User: Which surface of desulfoferrodoxin from Clostridia does this nanobody cover?

Target: MVSFYRCELCGNIVGLIKNGGGQLVCCGKHMTKLDANSTDAAQEKHVPLAERKDDKIYVKVGSAEHPMADEHYIEWIAVVTEKGTERVSLSPGEKPEAVFVDKGKATVYAYCNLHGLWKIEI

Starting nanobody: QVQLVETGGGLVQPGGSLRLSCTASGFNFENEGMNWVRQAPGKGLEWLSGITGARTATSYADSVKGRFTISRDNAKNTLYLQMNSLQPDDTAVYFCARELGPYIRMTVEGLEYWGQGTQVTVSS

This is the structural model for those sequences.
């Protein structure tokens, strides 16, 4: 299991691989644990859609396509299973989509630079 | 077109106060972090303070902490710097600068969109 944390000053994001019980600090402050799907923003543009086909997971963000402009875009998509984590980084101008190998039960995350972390269980 | 216009500078006696304003246009102001930077005569650029886009956090350089307060009014597309307890070494041109995202990096490096600056002179 991976938890995501963000610095509220600089925007650094870390994935916590092992929880040893310590505190994460960035820019002199405790990092915020990201709670997915908690931001007041359009659900249909942010919650990822995922389809299993031919041993792959096809992800797009979301049911209505999210913007991919320099100032407002999906930064990355990640798939977390019991076996590990795969993450695809995206740039402005790309489609908000990614393809992963299907390794079983998964949580699919998408991160918007303005509206935070979003997820779906599959 | 991005524009940042600073106002509110002027001559003030030591111990005095000034409030600087920066009016922004040409971008979605509320989604971007904003900074104040100054350049004293013969000196390099000094980052002073920043505020995140949603006003979730502020940060200050040690040289101004406790004396200066950054704020923003997103409805008016305006960034403010309240400067109190001004001293002669606060004399500088003060600039506002935008980030390319909602967070602040707390440094002058990589800031690409600047205003023209407003002169603040602290002198008897």
């Amino acid at each position: 299991m991976v938890s995501f944390y963000r610095c509220e000053l600089c925007g650094n994001i870390v994935g916590l691989i092992k929880n040893g019980g310590g505190q994460l600090v960035c820019c002199g402050k405790h990092m915020t644990k990201l709670d997915a799907n908690s931001t007041d923003a359009a659900q249909e543009k942010h919650v990822p859609l995922a389809e299993r086909k031919d041993d792959k997971i096809y992800v797009k963000v979301g049911s209505a396509e999210h913007p991919m402009a320099d100032e407002h875009y999906i930064e990355w998509i990640a798939v977390v299973t019991e076996k590990g984590t795969e993450r695809v980084s995206l740039s402005p101008g790309e489609k908000p989509e990614a393809v992963f190998v299907d390794k079983g039960k998964a949580t699919v995350y998408a991160y918007c630079n303005l509206h935070g972390l979003w997820k779906i269980e599959i | 077109q991005v524009q940042l216009v600073e106002t509110g500078g002027g001559l003030v006696q030591p111990g005095g106060s000034l409030r600087l304003s920066c009016t922004a246009s040409g971008f979605n102001f509320e989604n971007e972090g904003m900074n104040w930077v100054r350049q004293a005569p013969g000196k390099g650029l000094e980052w002073l303070s920043g505020i995140t886009g949603a006003r979730t956090a502020t940060s200050y350089a040690d040289s101004v902490k406790g004396r200066f307060t950054i704020s923003r009014d997103n409805a008016k597309n305006t960034l403010y710097l309240q400067m109190n307890s001004l001293q002669p070494d606060d004399t500088a041109v003060y600039f506002c600068a935008r980030e390319l995202g909602p967070y602040i990096r707390m440094t002058v490096e990589g800031l690409e969109y600047w205003g023209q600056g407003t002169q603040v002179t602290v002198s008897s």

Advisor: It covers a patch made mostly of loops: target Arg6 and Glu8 through Gly11, plus Cys27 and Leu114. Binder Thr52, Ala57 and Ser59 in CDR2 gather around target Leu9, along with Tyr103 and Ile104 in CDR3. Binder Met106 meets target Cys27, while binder Asn31 and Pro102 lie against target Leu114. Numbering runs sequentially along each chain, without an antibody scheme. Every structure and binding outcome here comes from computation rather than experiment.

User: Should the N31Y mutant bind worse than the starting design?

Advisor: No, it is predicted to bind about the same. In CDR1, tyrosine keeps the asparagine's contact with target Leu114, reaches target Glu71 and hydrogen-bonds to target Asn113. However, binder Tyr103 loses target Arg6, and binder Ala57 shifts from target Leu9 to Glu8. The gains and losses may cancel, and the start remains the running best.

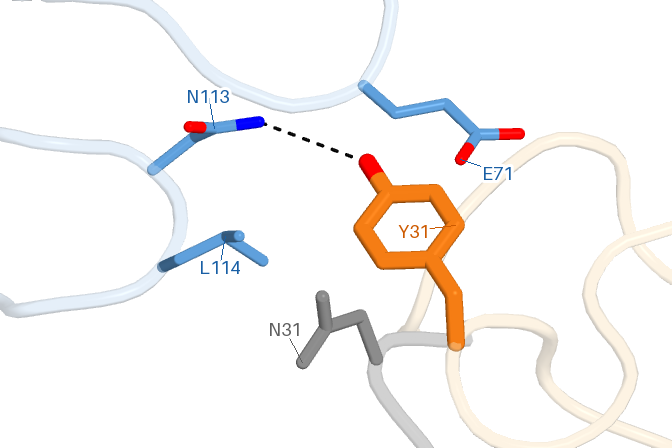
N31Y near target Glu71, Asn113 and Leu114, with the old side chain gray, the new one orange and target residues blue. Here and below, any dashes link polar atoms that lie close in one sampled model; a bond that most other predictions lack is treated as absent in the text.

User: Does I104Y bind more tightly than the running best?

Advisor: No, far less tightly, by prediction. Binder Ile104 rests against target Leu9, and their backbones share a hydrogen bond. The mutant cannot be placed reliably on the target, perhaps because the ring is too bulky for that close approach.

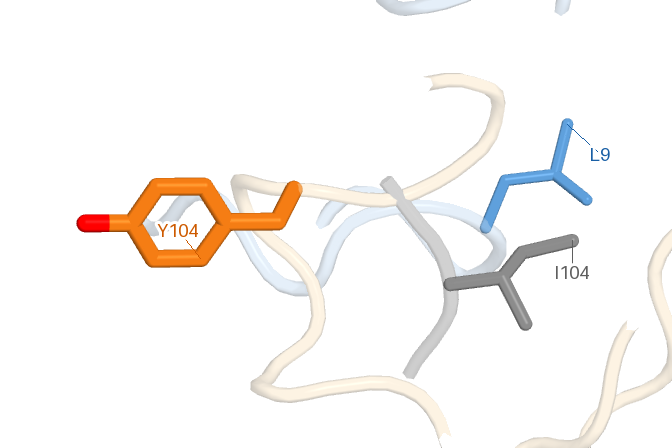
I104Y overlaid on the earlier design's pose, beside target Leu9.

User: Does Y103I bind less or more avidly?

Advisor: Far less avidly, in the model. Binder Tyr103 spreads across target Arg6, Glu8, Leu9, Cys10 and Gly11, and hydrogen-bonds to that arginine. With isoleucine, no dependable binding arrangement emerges. A shorter, branched side chain probably cannot cover the same area.

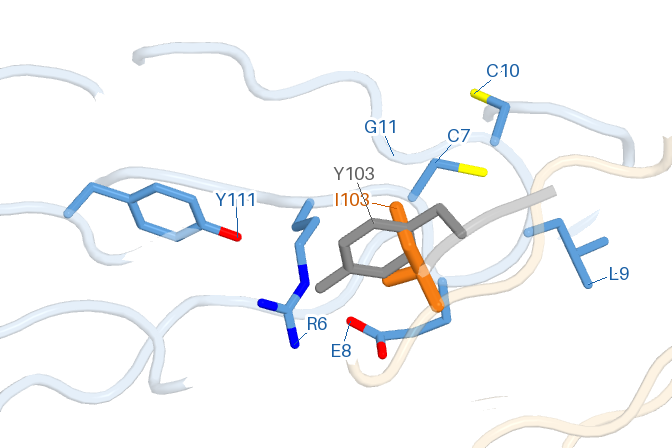
Y103I with target Arg6 through Gly11 and Tyr111.

User: Does M106W cost any binding?

Advisor: Yes, a large loss is predicted. Binder Met106 in CDR3 lies against target Cys27, whereas the mutant's placement is uncertain. Flexible methionine may fit a space that a rigid indole cannot.

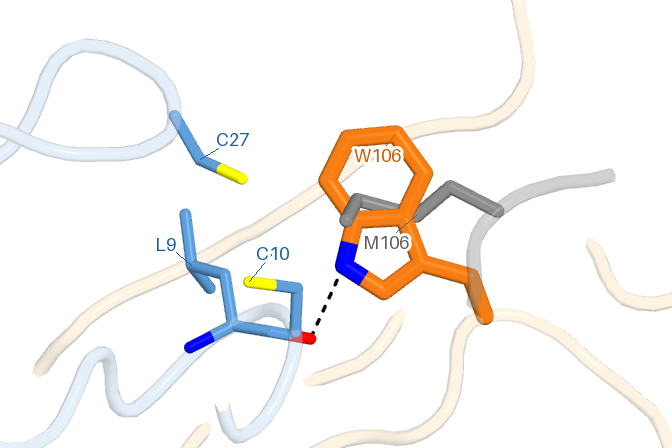
M106W with target Leu9, Cys10 and Cys27.

User: Is Y103E predicted to improve on the running best?

Advisor: No, it is a large step backward, and the model finds no convincing complex. The substitution removes the ring covering the stretch around target Leu9. It might also put a negative charge uncomfortably near target Glu8.

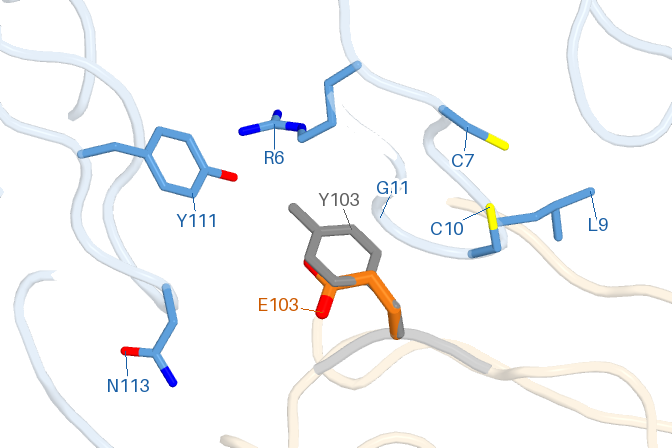
Y103E overlaid on the earlier design's pose, with target residues including Arg6, Leu9 and Cys10.

User: In deciding what to keep, should we expect Y103T to bind worse?

Advisor: Yes, it is expected to bind far worse. The broad contact of binder Tyr103 gives way to an unsettled arrangement. Threonine has a hydroxyl too, but apparently that cannot replace the ring's reach and surface.

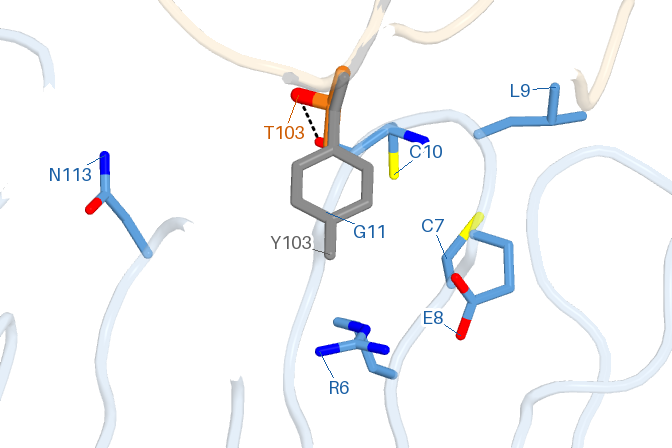
Y103T with target Arg6 through Gly11 and Asn113.

User: Does Y103W bind more tightly than the running best?

Advisor: No, about as tightly, according to the prediction. Tryptophan covers the same target residues as tyrosine, though without the hydrogen bond to target Arg6. This suggests that a broad aromatic face matters more than that bond. The running best keeps Tyr103.

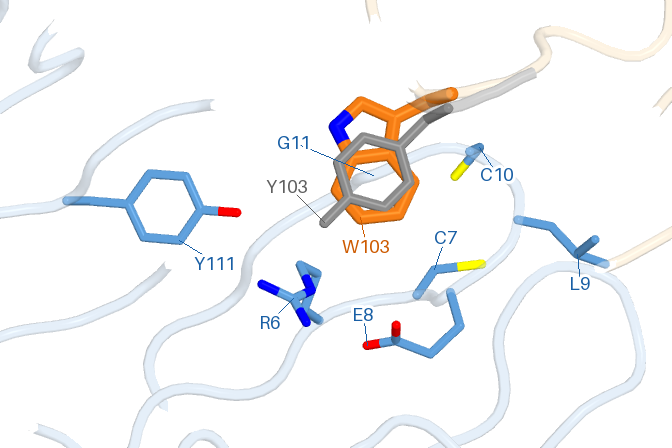
Y103W with target Arg6 through Gly11 and Tyr111.

User: Is binding less or more avid with A54I?

Advisor: More avid, as modelled. Binder Ala54 in CDR2 has no consistent target contact, while isoleucine reaches target Leu114. Burying these nonpolar side chains together plausibly explains the gain, even though binder Ala57 loses target Leu9 and binder Tyr103 loses its packing and hydrogen bond with target Arg6. This mutant becomes the running best.

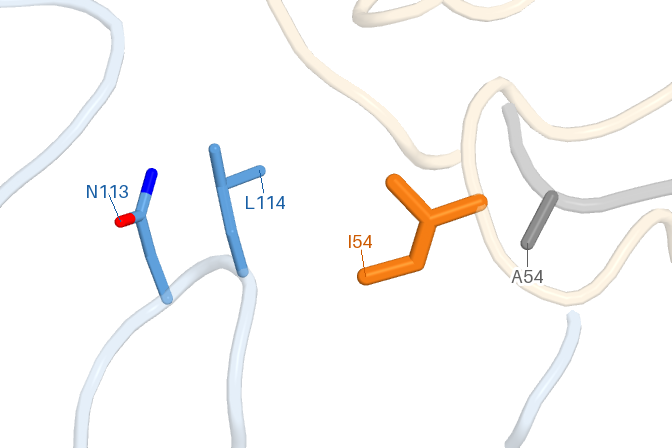
A54I with target Asn113 and Leu114.

User: Does Y103V cost anything on that background?

Advisor: Yes, predicted binding drops. Binder Tyr103 here covers target Glu8 through Gly11, but valine holds only Cys10 and Gly11 of that stretch. Binder Asn31 picks up target Leu114, which seems too little to compensate for the missing ring.

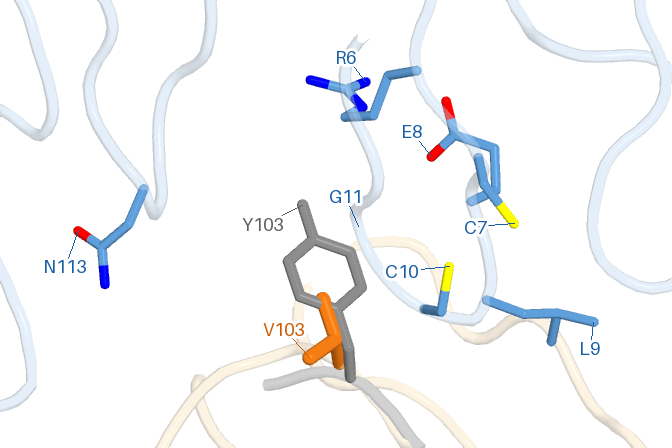
Y103V with target Arg6 through Gly11 and Asn113.

User: Is I54F an improvement on the running best?

Advisor: No, it is predicted to be a major step backward. Binder Ile54 sits against target Leu114, but with phenylalanine the nanobody has no well-defined position. Both side chains are hydrophobic, so size or shape is the likely problem. Ile54 stays.

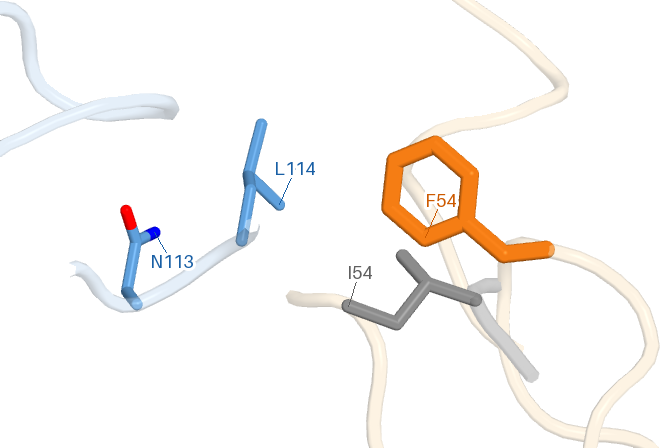
I54F overlaid on the earlier design's pose, with target Asn113 and Leu114.

User: Should E32F bind worse than the running best?

Advisor: No, it is predicted to bind better. Binder Glu32 in CDR1 makes no lasting contact, whereas phenylalanine lies against target Glu71, and binder Asn31 gains contact with target Leu114. The ring may cover the glutamate's methylene groups, and removing a nearby negative charge may also help. E32F joins A54I in the running best.

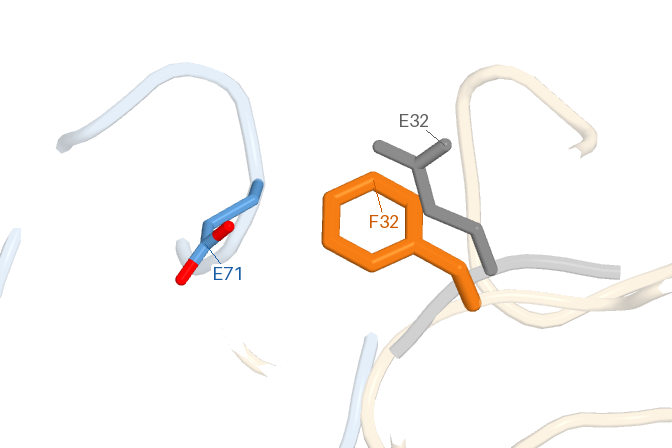
E32F with target Glu71.

User: Does G33A tighten binding?

Advisor: No, modelled binding is about as tight as before. Neither glycine nor alanine at this CDR1 position engages the target consistently, so the added methyl seems to have nothing to offer. The running best keeps Gly33.

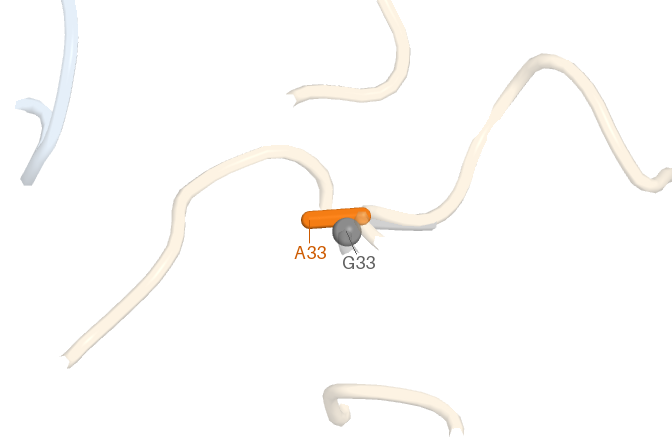
G33A, with no target residue close enough to be drawn.

User: Does the I104D mutant bind less or more avidly?

Advisor: Far less avidly, the prediction says. Binder Ile104 has both side-chain and backbone contact with target Leu9, while the aspartate mutant yields no trustworthy complex. Burying a carboxylate against leucine would probably be costly.

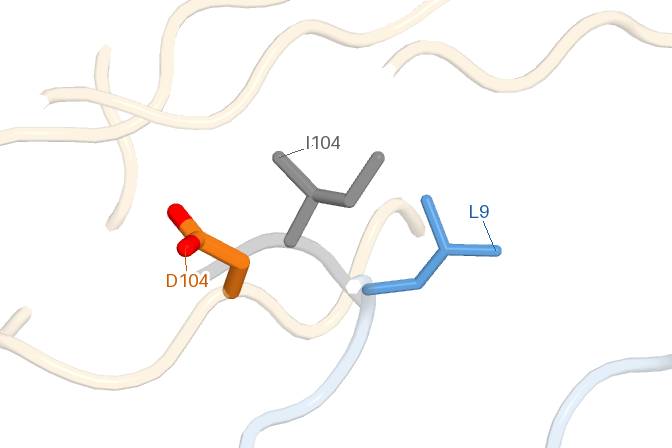
I104D overlaid on the earlier design's pose, beside target Leu9.

User: Is there a binding cost to I104Q?

Advisor: Yes, weaker binding is predicted. Glutamine retains both the backbone hydrogen bond and the packing with target Leu9, so the contacts alone do not explain it. A polar amide may simply be a poorer partner for leucine. The running best keeps Ile104.

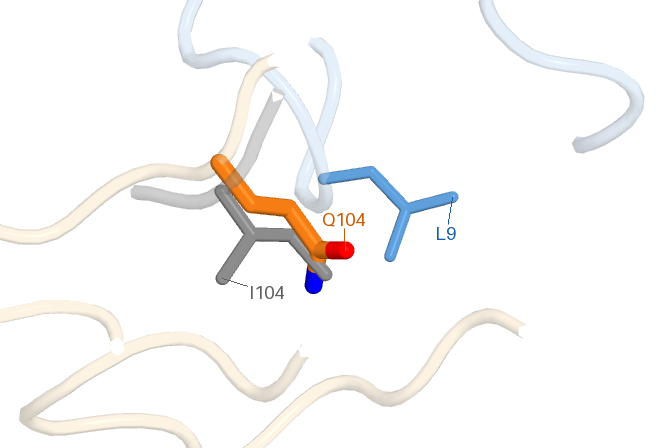
I104Q with target Leu9.

User: Is N28T predicted to be an improvement?

Advisor: No, it is roughly equal. Binder Asn28 in CDR1 has no stable target contact, and threonine only grazes target Glu71. That is probably too peripheral to matter, and the substitution is not carried forward.

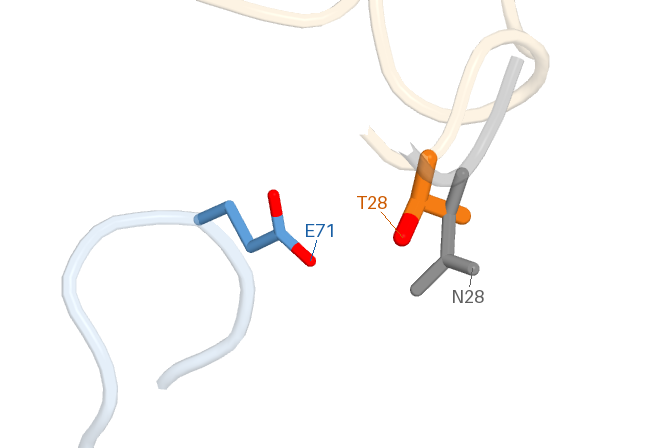
N28T with target Glu71.

User: Should N31Y, added to A54I and E32F, bind worse than the running best?

Advisor: No, it is expected to bind better, and it becomes the running best. Binder Asn31 touches only target Leu114, while tyrosine spans target Leu114 and Glu71. Unlike on the starting design, no contacts are lost elsewhere. That difference, or support from binder Phe32 and Ile54, may explain why the same substitution now helps.

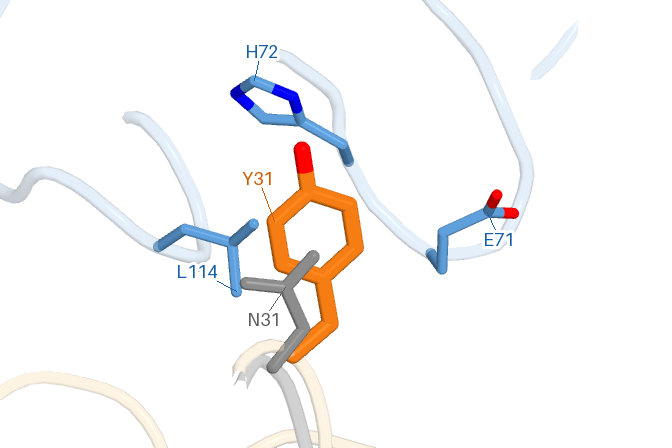
N31Y with target Glu71, His72 and Leu114.

User: Which design ranks best overall?

Advisor: The one combining N31Y, E32F and A54I. It is predicted to bind far better than the start, and its interface is modelled with confidence.

Final nanobody: QVQLVETGGGLVQPGGSLRLSCTASGFNFEYFGMNWVRQAPGKGLEWLSGITGIRTATSYADSVKGRFTISRDNAKNTLYLQMNSLQPDDTAVYFCARELGPYIRMTVEGLEYWGQGTQVTVSS

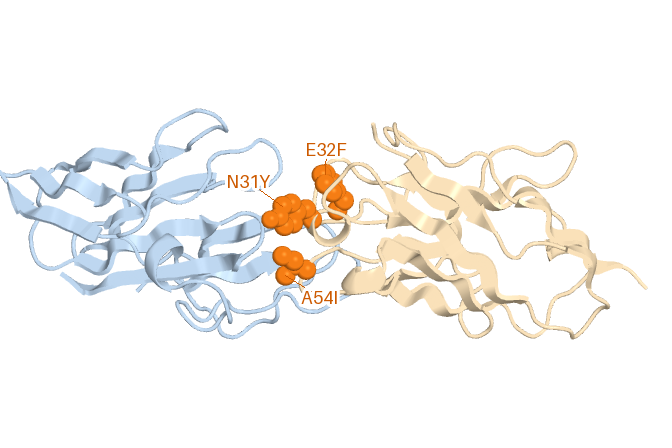
The whole final complex, with the target pale blue, the binder pale orange and side chains that differ from the start as orange spheres.

User: What does this target want from a binder?

Advisor: The predictions favor close packing on two areas. Around target Leu9, they favor a broad aromatic side chain at binder position 103, either tyrosine or tryptophan. In the final model, binder Tyr103 covers target Arg6 and Glu8 through Gly11 and hydrogen-bonds to target Tyr111. They also favor nonpolar binder Ile104, with its backbone bond to target Leu9, and flexible binder Met106 against target Leu9 and Cys27.

Around target Leu114 and Glu71, they favor branched, nonpolar isoleucine at binder position 54, phenylalanine at 32 and, with those present, tyrosine at 31.

Other modelled contacts are untested by substitution. Binder Arg55 forms a salt bridge with target Glu8 and hydrogen-bonds to the backbone of target Leu114, although it sits near the like charge of target Arg6. The backbone of binder Thr58 bonds to target Lys29, and binder Thr52, Ala57, Ser59 and Pro102 add packing.

On the binder, the predictions argue against smaller, nonaromatic side chains at 103, polar or charged ones at 104, and the bulky rings tried at 54, 104 and 106.